Target: tRNA (cytidine/uridine-2'-O-)-methyltransferase TrmJ, from Pseudomonadota

Target sequence: MTHLCATAMTPRDFGPPTVAPRPHFESLASQARAGAPGQGVAFLFGSERFGMQNEDVYRCHVALSIPTHPSFGSLNLGAAIQVIAYEWRLALGAYPVQAATAAPQAADAQQVAGLLAHWEQSLVDIGFLDPAAPKKLMPRLNQLFNRAGLAQEEVHILRGIARAMSLTAARAHEPAATAADKSVPGEVAGAPR

Starting minibinder: DDDDVNVVVRSDDNDDDGKKETRILILINGVRFEFIYDDDGELPLLIIIFFFNPEDAERLLRR

All structures and effects described here were predicted by a model and have not been checked by experiment.

## Variant 1: V31I+F50H

Binder V31 had no lasting target contact. Binder F50, on strand 4, paired its backbone with target V41 and rested against target F43 and W88. The variant was predicted to boost binding and became the parent.

H50 kept the backbone pairing, hydrogen-bonded to target W88 and met target L92, while I31 stayed off the interface. A ring that can hydrogen-bond may suit the tryptophan, although neither substitution was tried alone.

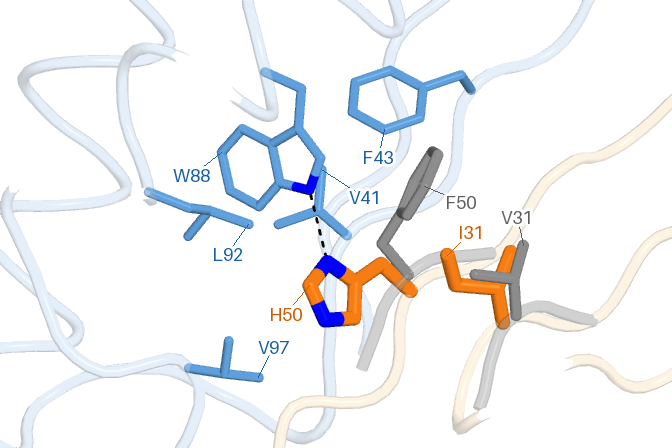
F50H and V31I with target V41, F43, W88 and L92, showing old side chains in gray, new ones in orange and target residues in blue. Here and below, any dashes link polar atoms that lie close in one sampled model; the description keeps to bonds found in a majority of the models.

## Variant 2: L43M+I48F+F52Y+D56A

Binder L43 grazed target S47 and L77, and binder D56 grazed target Q39. Binder I48 paired with target F43 and leaned on F45 and I81. Binder F52 nestled among target A32, P37, G40, V41 and W88, its backbone bonded to Q39. The combination was predicted to diminish binding sharply and was discarded.

No reliable complex emerged. Extra bulk at 48 or a hydroxyl in the largely nonpolar pocket around 52 could be responsible.

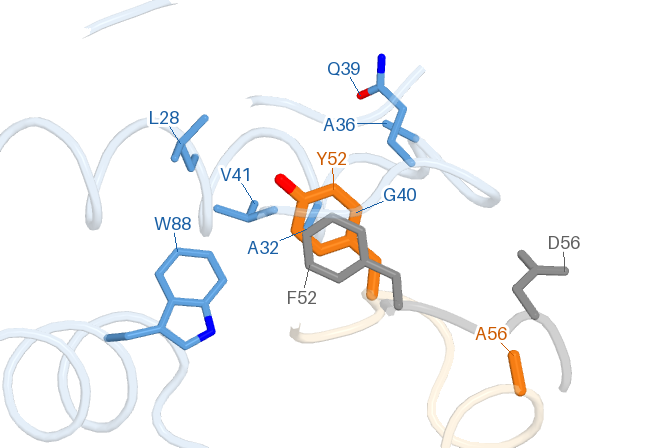
F52Y and D56A with target A32, Q39, V41 and W88.

## Variant 3: P44L

Binder P44, in strand 4, lightly touched target F45, G46, S47 and G51. Its replacement was predicted to be beneficial and was carried forward.

L44 made similarly faint contacts, with target Q53 replacing G51, which explains little. Proline lacks a backbone NH and fits strands poorly, so leucine may have regularized the strand.

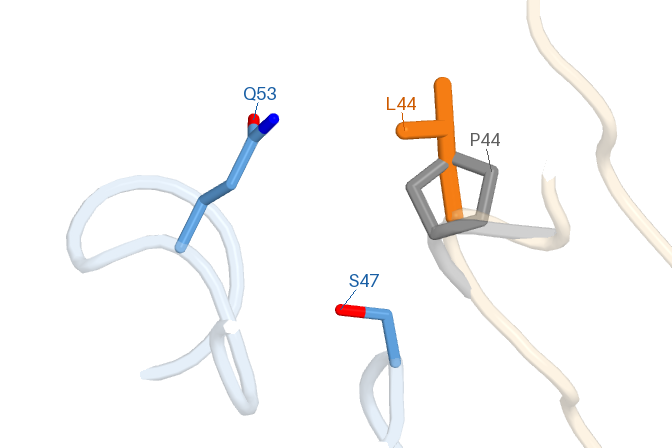
P44L beside target S47 and Q53.

## Variant 4: L44I+I48R+F52D+N53L

Binder L44 skimmed target F45–S47 and Q53, and binder N53 skimmed target Q39. Binder I48 lay against target F45, and binder F52 filled its pocket by target W88. These substitutions were predicted to be strongly deleterious, and the parent was retained.

The model could not place the binder with confidence. Putting charges at the hydrophobic positions 48 and 52 was the likeliest cause.

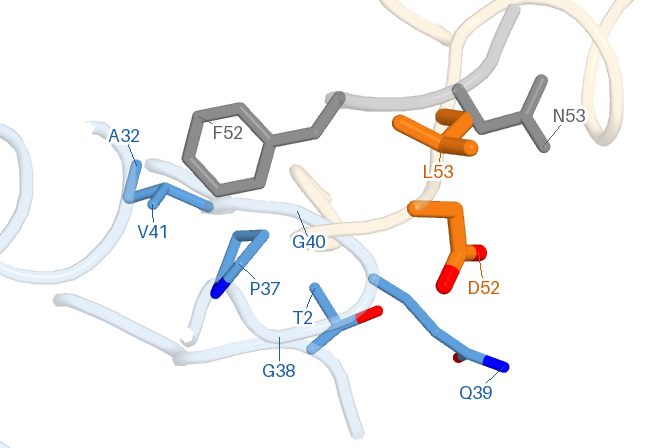
F52D and N53L, laid onto the parent's pose, with target A32, P37, Q39 and V41.

## Variant 5: L43M+L45E+L46A+N53Q

Binder L45 rested on target L44 and D56, while binder L46 paired with target F45 and touched its side chain and I81. Binder L43 and N53 had only glancing contacts. The set was predicted to diminish binding greatly and was dropped.

A46 kept the pairing but no longer reached target I81, E45 only brushed target F45, and binder I47 lost target L44. New packing of M43 on target L77 and binder I48 on target F43 did not compensate. Lost hydrophobic coverage, perhaps with repulsion between E45 and target D56, probably contributed.

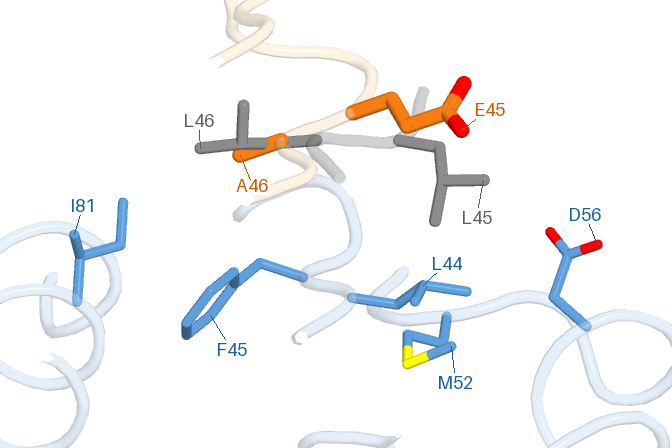
L46A and L45E with target L44, F45, D56 and I81.

## Variant 6: L43F

Binder L43, in the loop before strand 4, just reached target S47 and L77. Phenylalanine was predicted to be neutral and was not adopted.

The larger ring settled against both residues, and binder L45 gained target M52, but closer contact was evidently not enough.

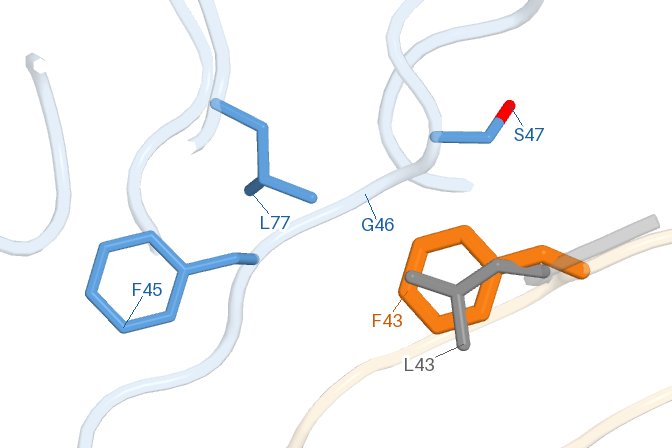
L43F beside target S47 and L77.

## Variant 7: V5P

Binder V5 sat in a loop off the interface. Predicted binding was essentially unchanged by proline, so the parent stayed.

P5 did not engage the target either.

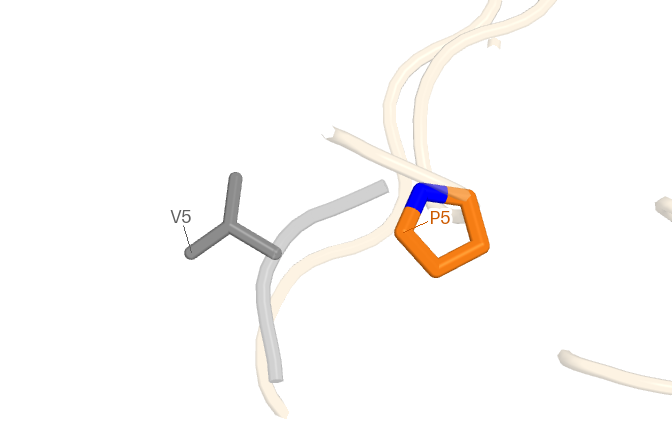
V5P, with the old binder laid onto the new pose and no target residue close enough to draw.

## Variant 8: F52E+D56E+L60I

Binder F52 occupied the pocket between target A32 and W88, while binder D56 and L60, on the helix, brushed target Q39. The variant was predicted to be highly deleterious and was rejected.

E52 made only faint contact with target A32, G38 and Q39, without the backbone bond. E56 and I60 lost touch with the target, and binder H50 stopped packing against target W88. Trading a pocket-filling ring for a carboxylate probably did most of the damage.

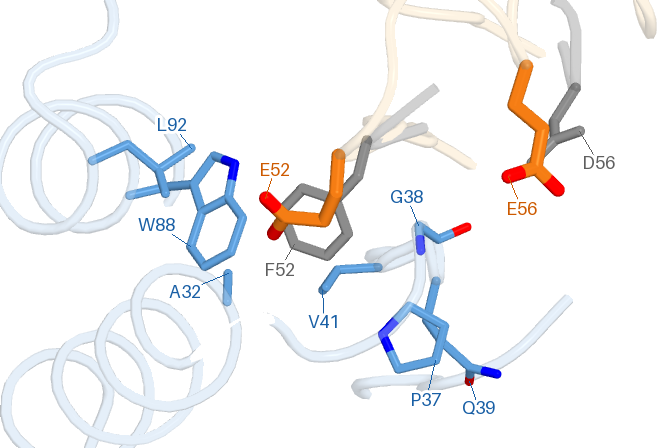
F52E and D56E with target A32, Q39, V41 and W88.

## Variant 9: V5P+D38N+D56L

Of these binder residues, only D56 reached the target, lightly at Q39. The substitutions were predicted to be neutral and were not kept.

L56 lay more firmly against target Q39, but binder H50 lost its packing with target W88, possibly offsetting this. P5 and N38 remained off the interface.

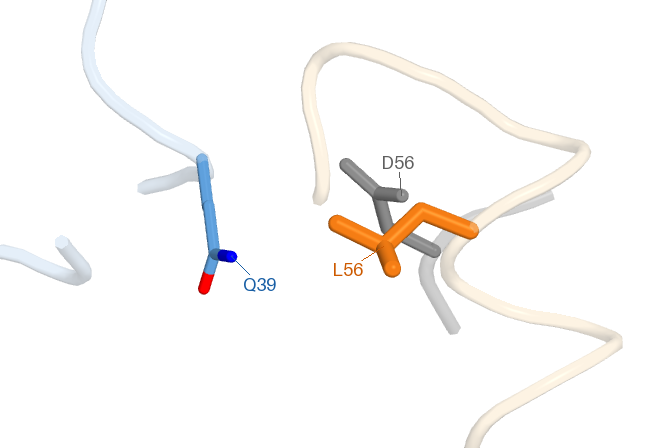
D56L beside target Q39.

## Variant 10: L43F+L45Q+E55S

Binder L43 skimmed target S47 and L77, binder L45 leaned on target L44 and D56, and binder E55 had no regular partner. Binding was predicted to stay about the same, and the parent remained.

F43 again made closer contact, and binder L44 gained a backbone bond to target S47, while binder H50 lost packing with target W88. Q45 hydrogen-bonded to target D56, suggesting that this position tolerates an uncharged polar side chain.

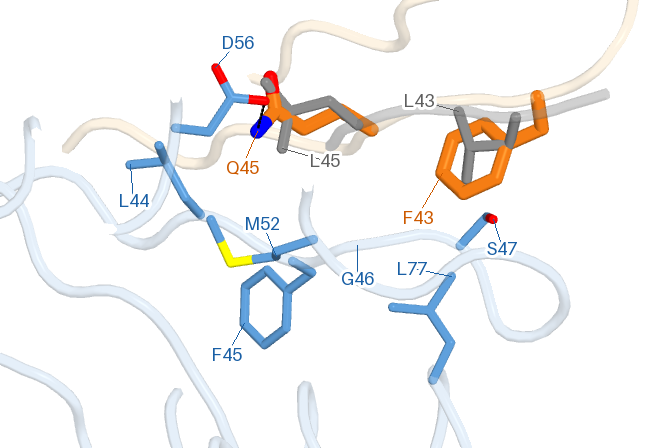
L45Q and L43F with target L44, S47, D56 and L77.

## Variant 11: L43F+D56L

Binder L43 lightly touched target S47 and L77, as binder D56 did target Q39. The pair was predicted to be neutral and was set aside.

Both new side chains sat more snugly, and binder L45 reached target M52, while binder H50 lost packing with target W88. Tightening the two ends of the interface apparently added little.

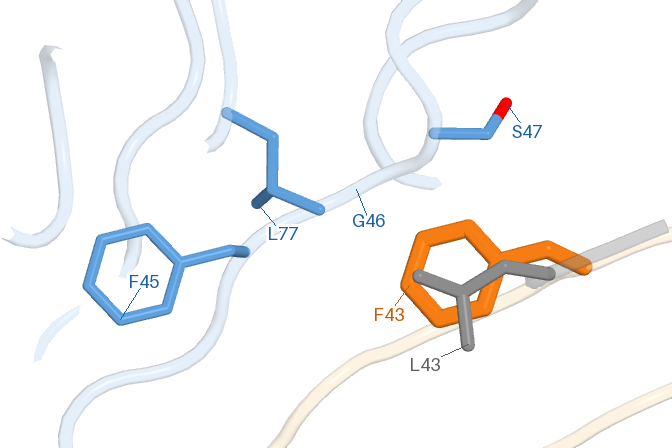
L43F with target F45, G46, S47 and L77.

## Variant 12: N6R+S11R+E21Y+T22I

These residues of binder strands 1 and 2 had no persistent target contacts. Replacing them was predicted to leave binding much as it was, so the parent stood.

The new side chains also stayed clear of the target.

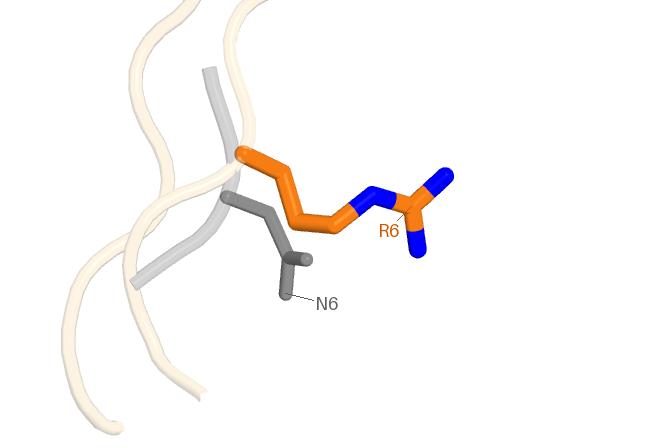
N6R, with no target residue near enough to draw.

## Variant 13: L43Y+L46N+F52Y+L60Q

Binder L46 covered target F45 and I81, and binder F52 sat in its pocket by target W88. Binder L43 and L60 made marginal contacts. The variant was predicted to diminish binding severely and was abandoned.

No dependable binding arrangement was found. Polar groups at 46 and 52 may have been costly to bury, though neither substitution was isolated.

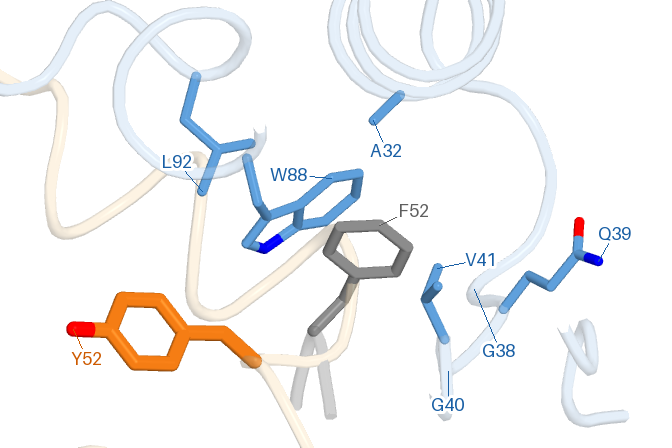
F52Y with target A32, V41, W88 and L92.

## Variant 14: D16K+D39E+L43F+L61F

Binder L43 grazed target S47 and L77, whereas binder D16, D39 and L61 made no sustained contact. Together the substitutions were predicted to boost binding, giving a new parent.

F43 rested on target S47 and L77, and the unchanged binder E42 now met target F50. Since L43F alone had been neutral, the other substitutions probably contributed indirectly, though none engaged the target.

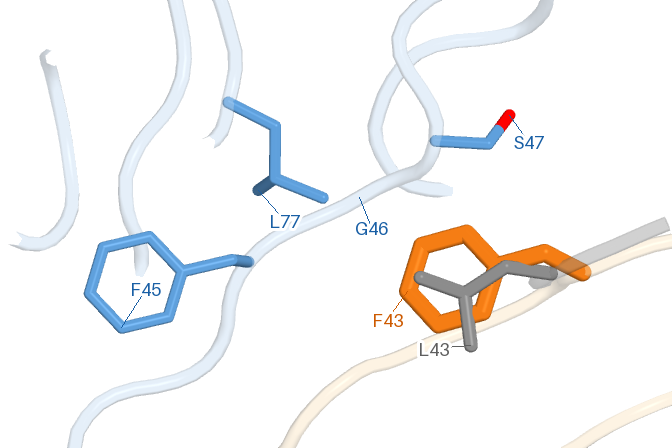
L43F near target G46, S47 and L77.

## Variant 15: V8R+D13Y+D56L

Binder V8 and D13 lay off the interface in strand 1, and binder D56 brushed target Q39. This set was predicted to be beneficial and was carried forward.

L56 pressed against target Q39, which binder F51 released, while R8 and Y13 stayed unengaged. Earlier variants containing D56L had been neutral, so these contacts do not account for the gain.

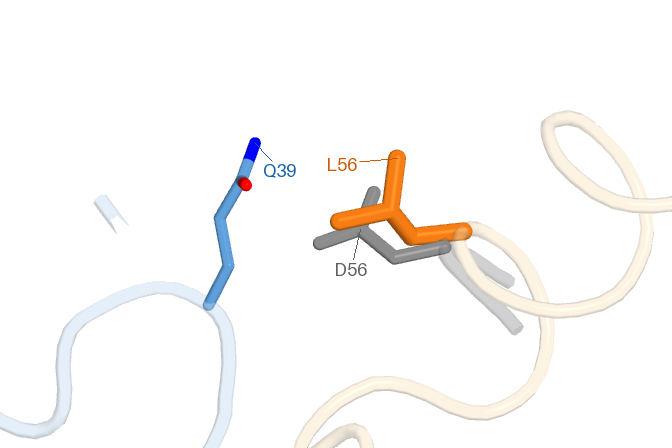
D56L against target Q39.

## Variant 16: D3N

Binder D3, in the N-terminal loop, had no stable target contact. Asparagine was predicted to be neutral and was not retained.

N3 likewise stayed off the interface. Binder L45 picked up target D56, with no apparent benefit.

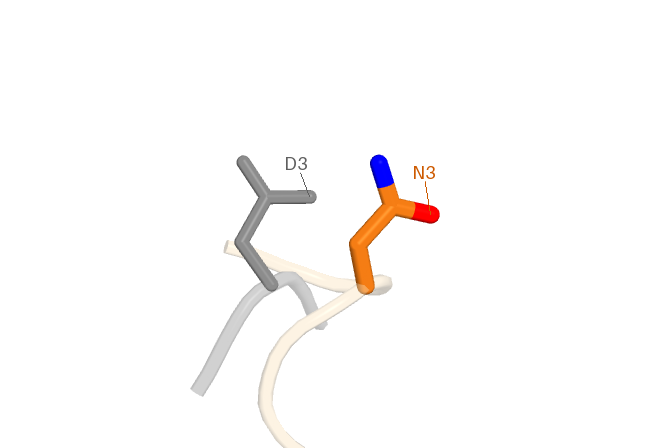
D3N, with no target residue within drawing range.

## Variant 17: N6R+G30T+R32V+D38N

None of these binder residues consistently touched the target. The combination was predicted to boost binding and became the parent.

The new residues also lay off the interface, but the backbone of binder F43 bonded to target S47, and binder L44 met target F50. The effect was presumably indirect, perhaps through the binder's fold, as valine suits a strand position such as 32.

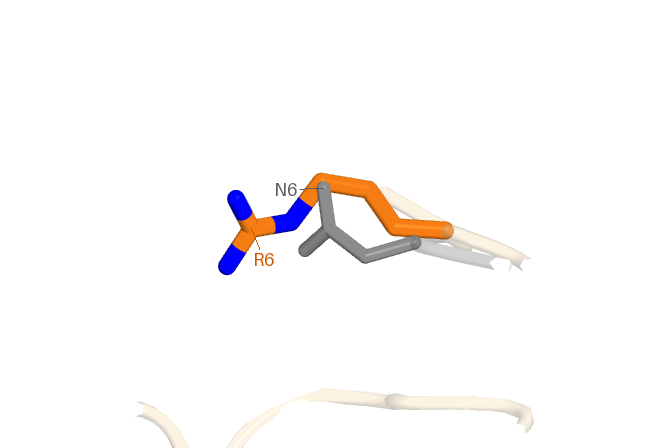
N6R, with no target residue close enough to be shown.

## Final design

Variant 17 was the best overall and was predicted to bind far better than the start, with a confidently modelled interface. It combined the substitutions of variants 1, 3, 14, 15 and 17.

Final sequence: DDDDVRVRVRSDYNDKDGKKETRILILINTIVFEFIYNEDGEFLLLIIIHFFNPELAERLFRR

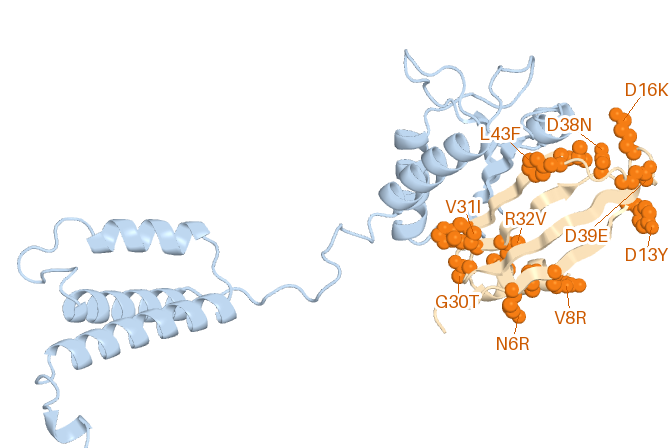
The final complex, with the target in pale blue, the binder in pale orange and side chains differing from the start as orange spheres.

## What the target wants

The predictions favored a binder strand running alongside target V41–F45, with backbone bonds from binder positions 44, 46, 48, 50 and 52 to target S47, F45, F43, V41 and Q39, respectively. Aliphatic side chains at binder 45–49 covered target A42, L44, F45, M52 and I81. Binder F52 filled the pocket by target A32 and W88, and binder H50 hydrogen-bonded to W88. Leucine was favored over proline at binder 44, the only gain traced to a single substitution.

At the edges, binder E42 formed a salt bridge with target R49. Binder F43 and L56 added contact but accompanied predicted gains only when combined with certain changes off the interface.

The predictions argued against shrinking binder L46 or making it polar, putting bulk or charge at binder 48, and replacing binder F52 with tyrosine or an acid. Binder 45 tolerated glutamine, whereas glutamate appeared in a strongly deleterious variant. All these warnings came from combined substitutions, so individual blame remained an inference.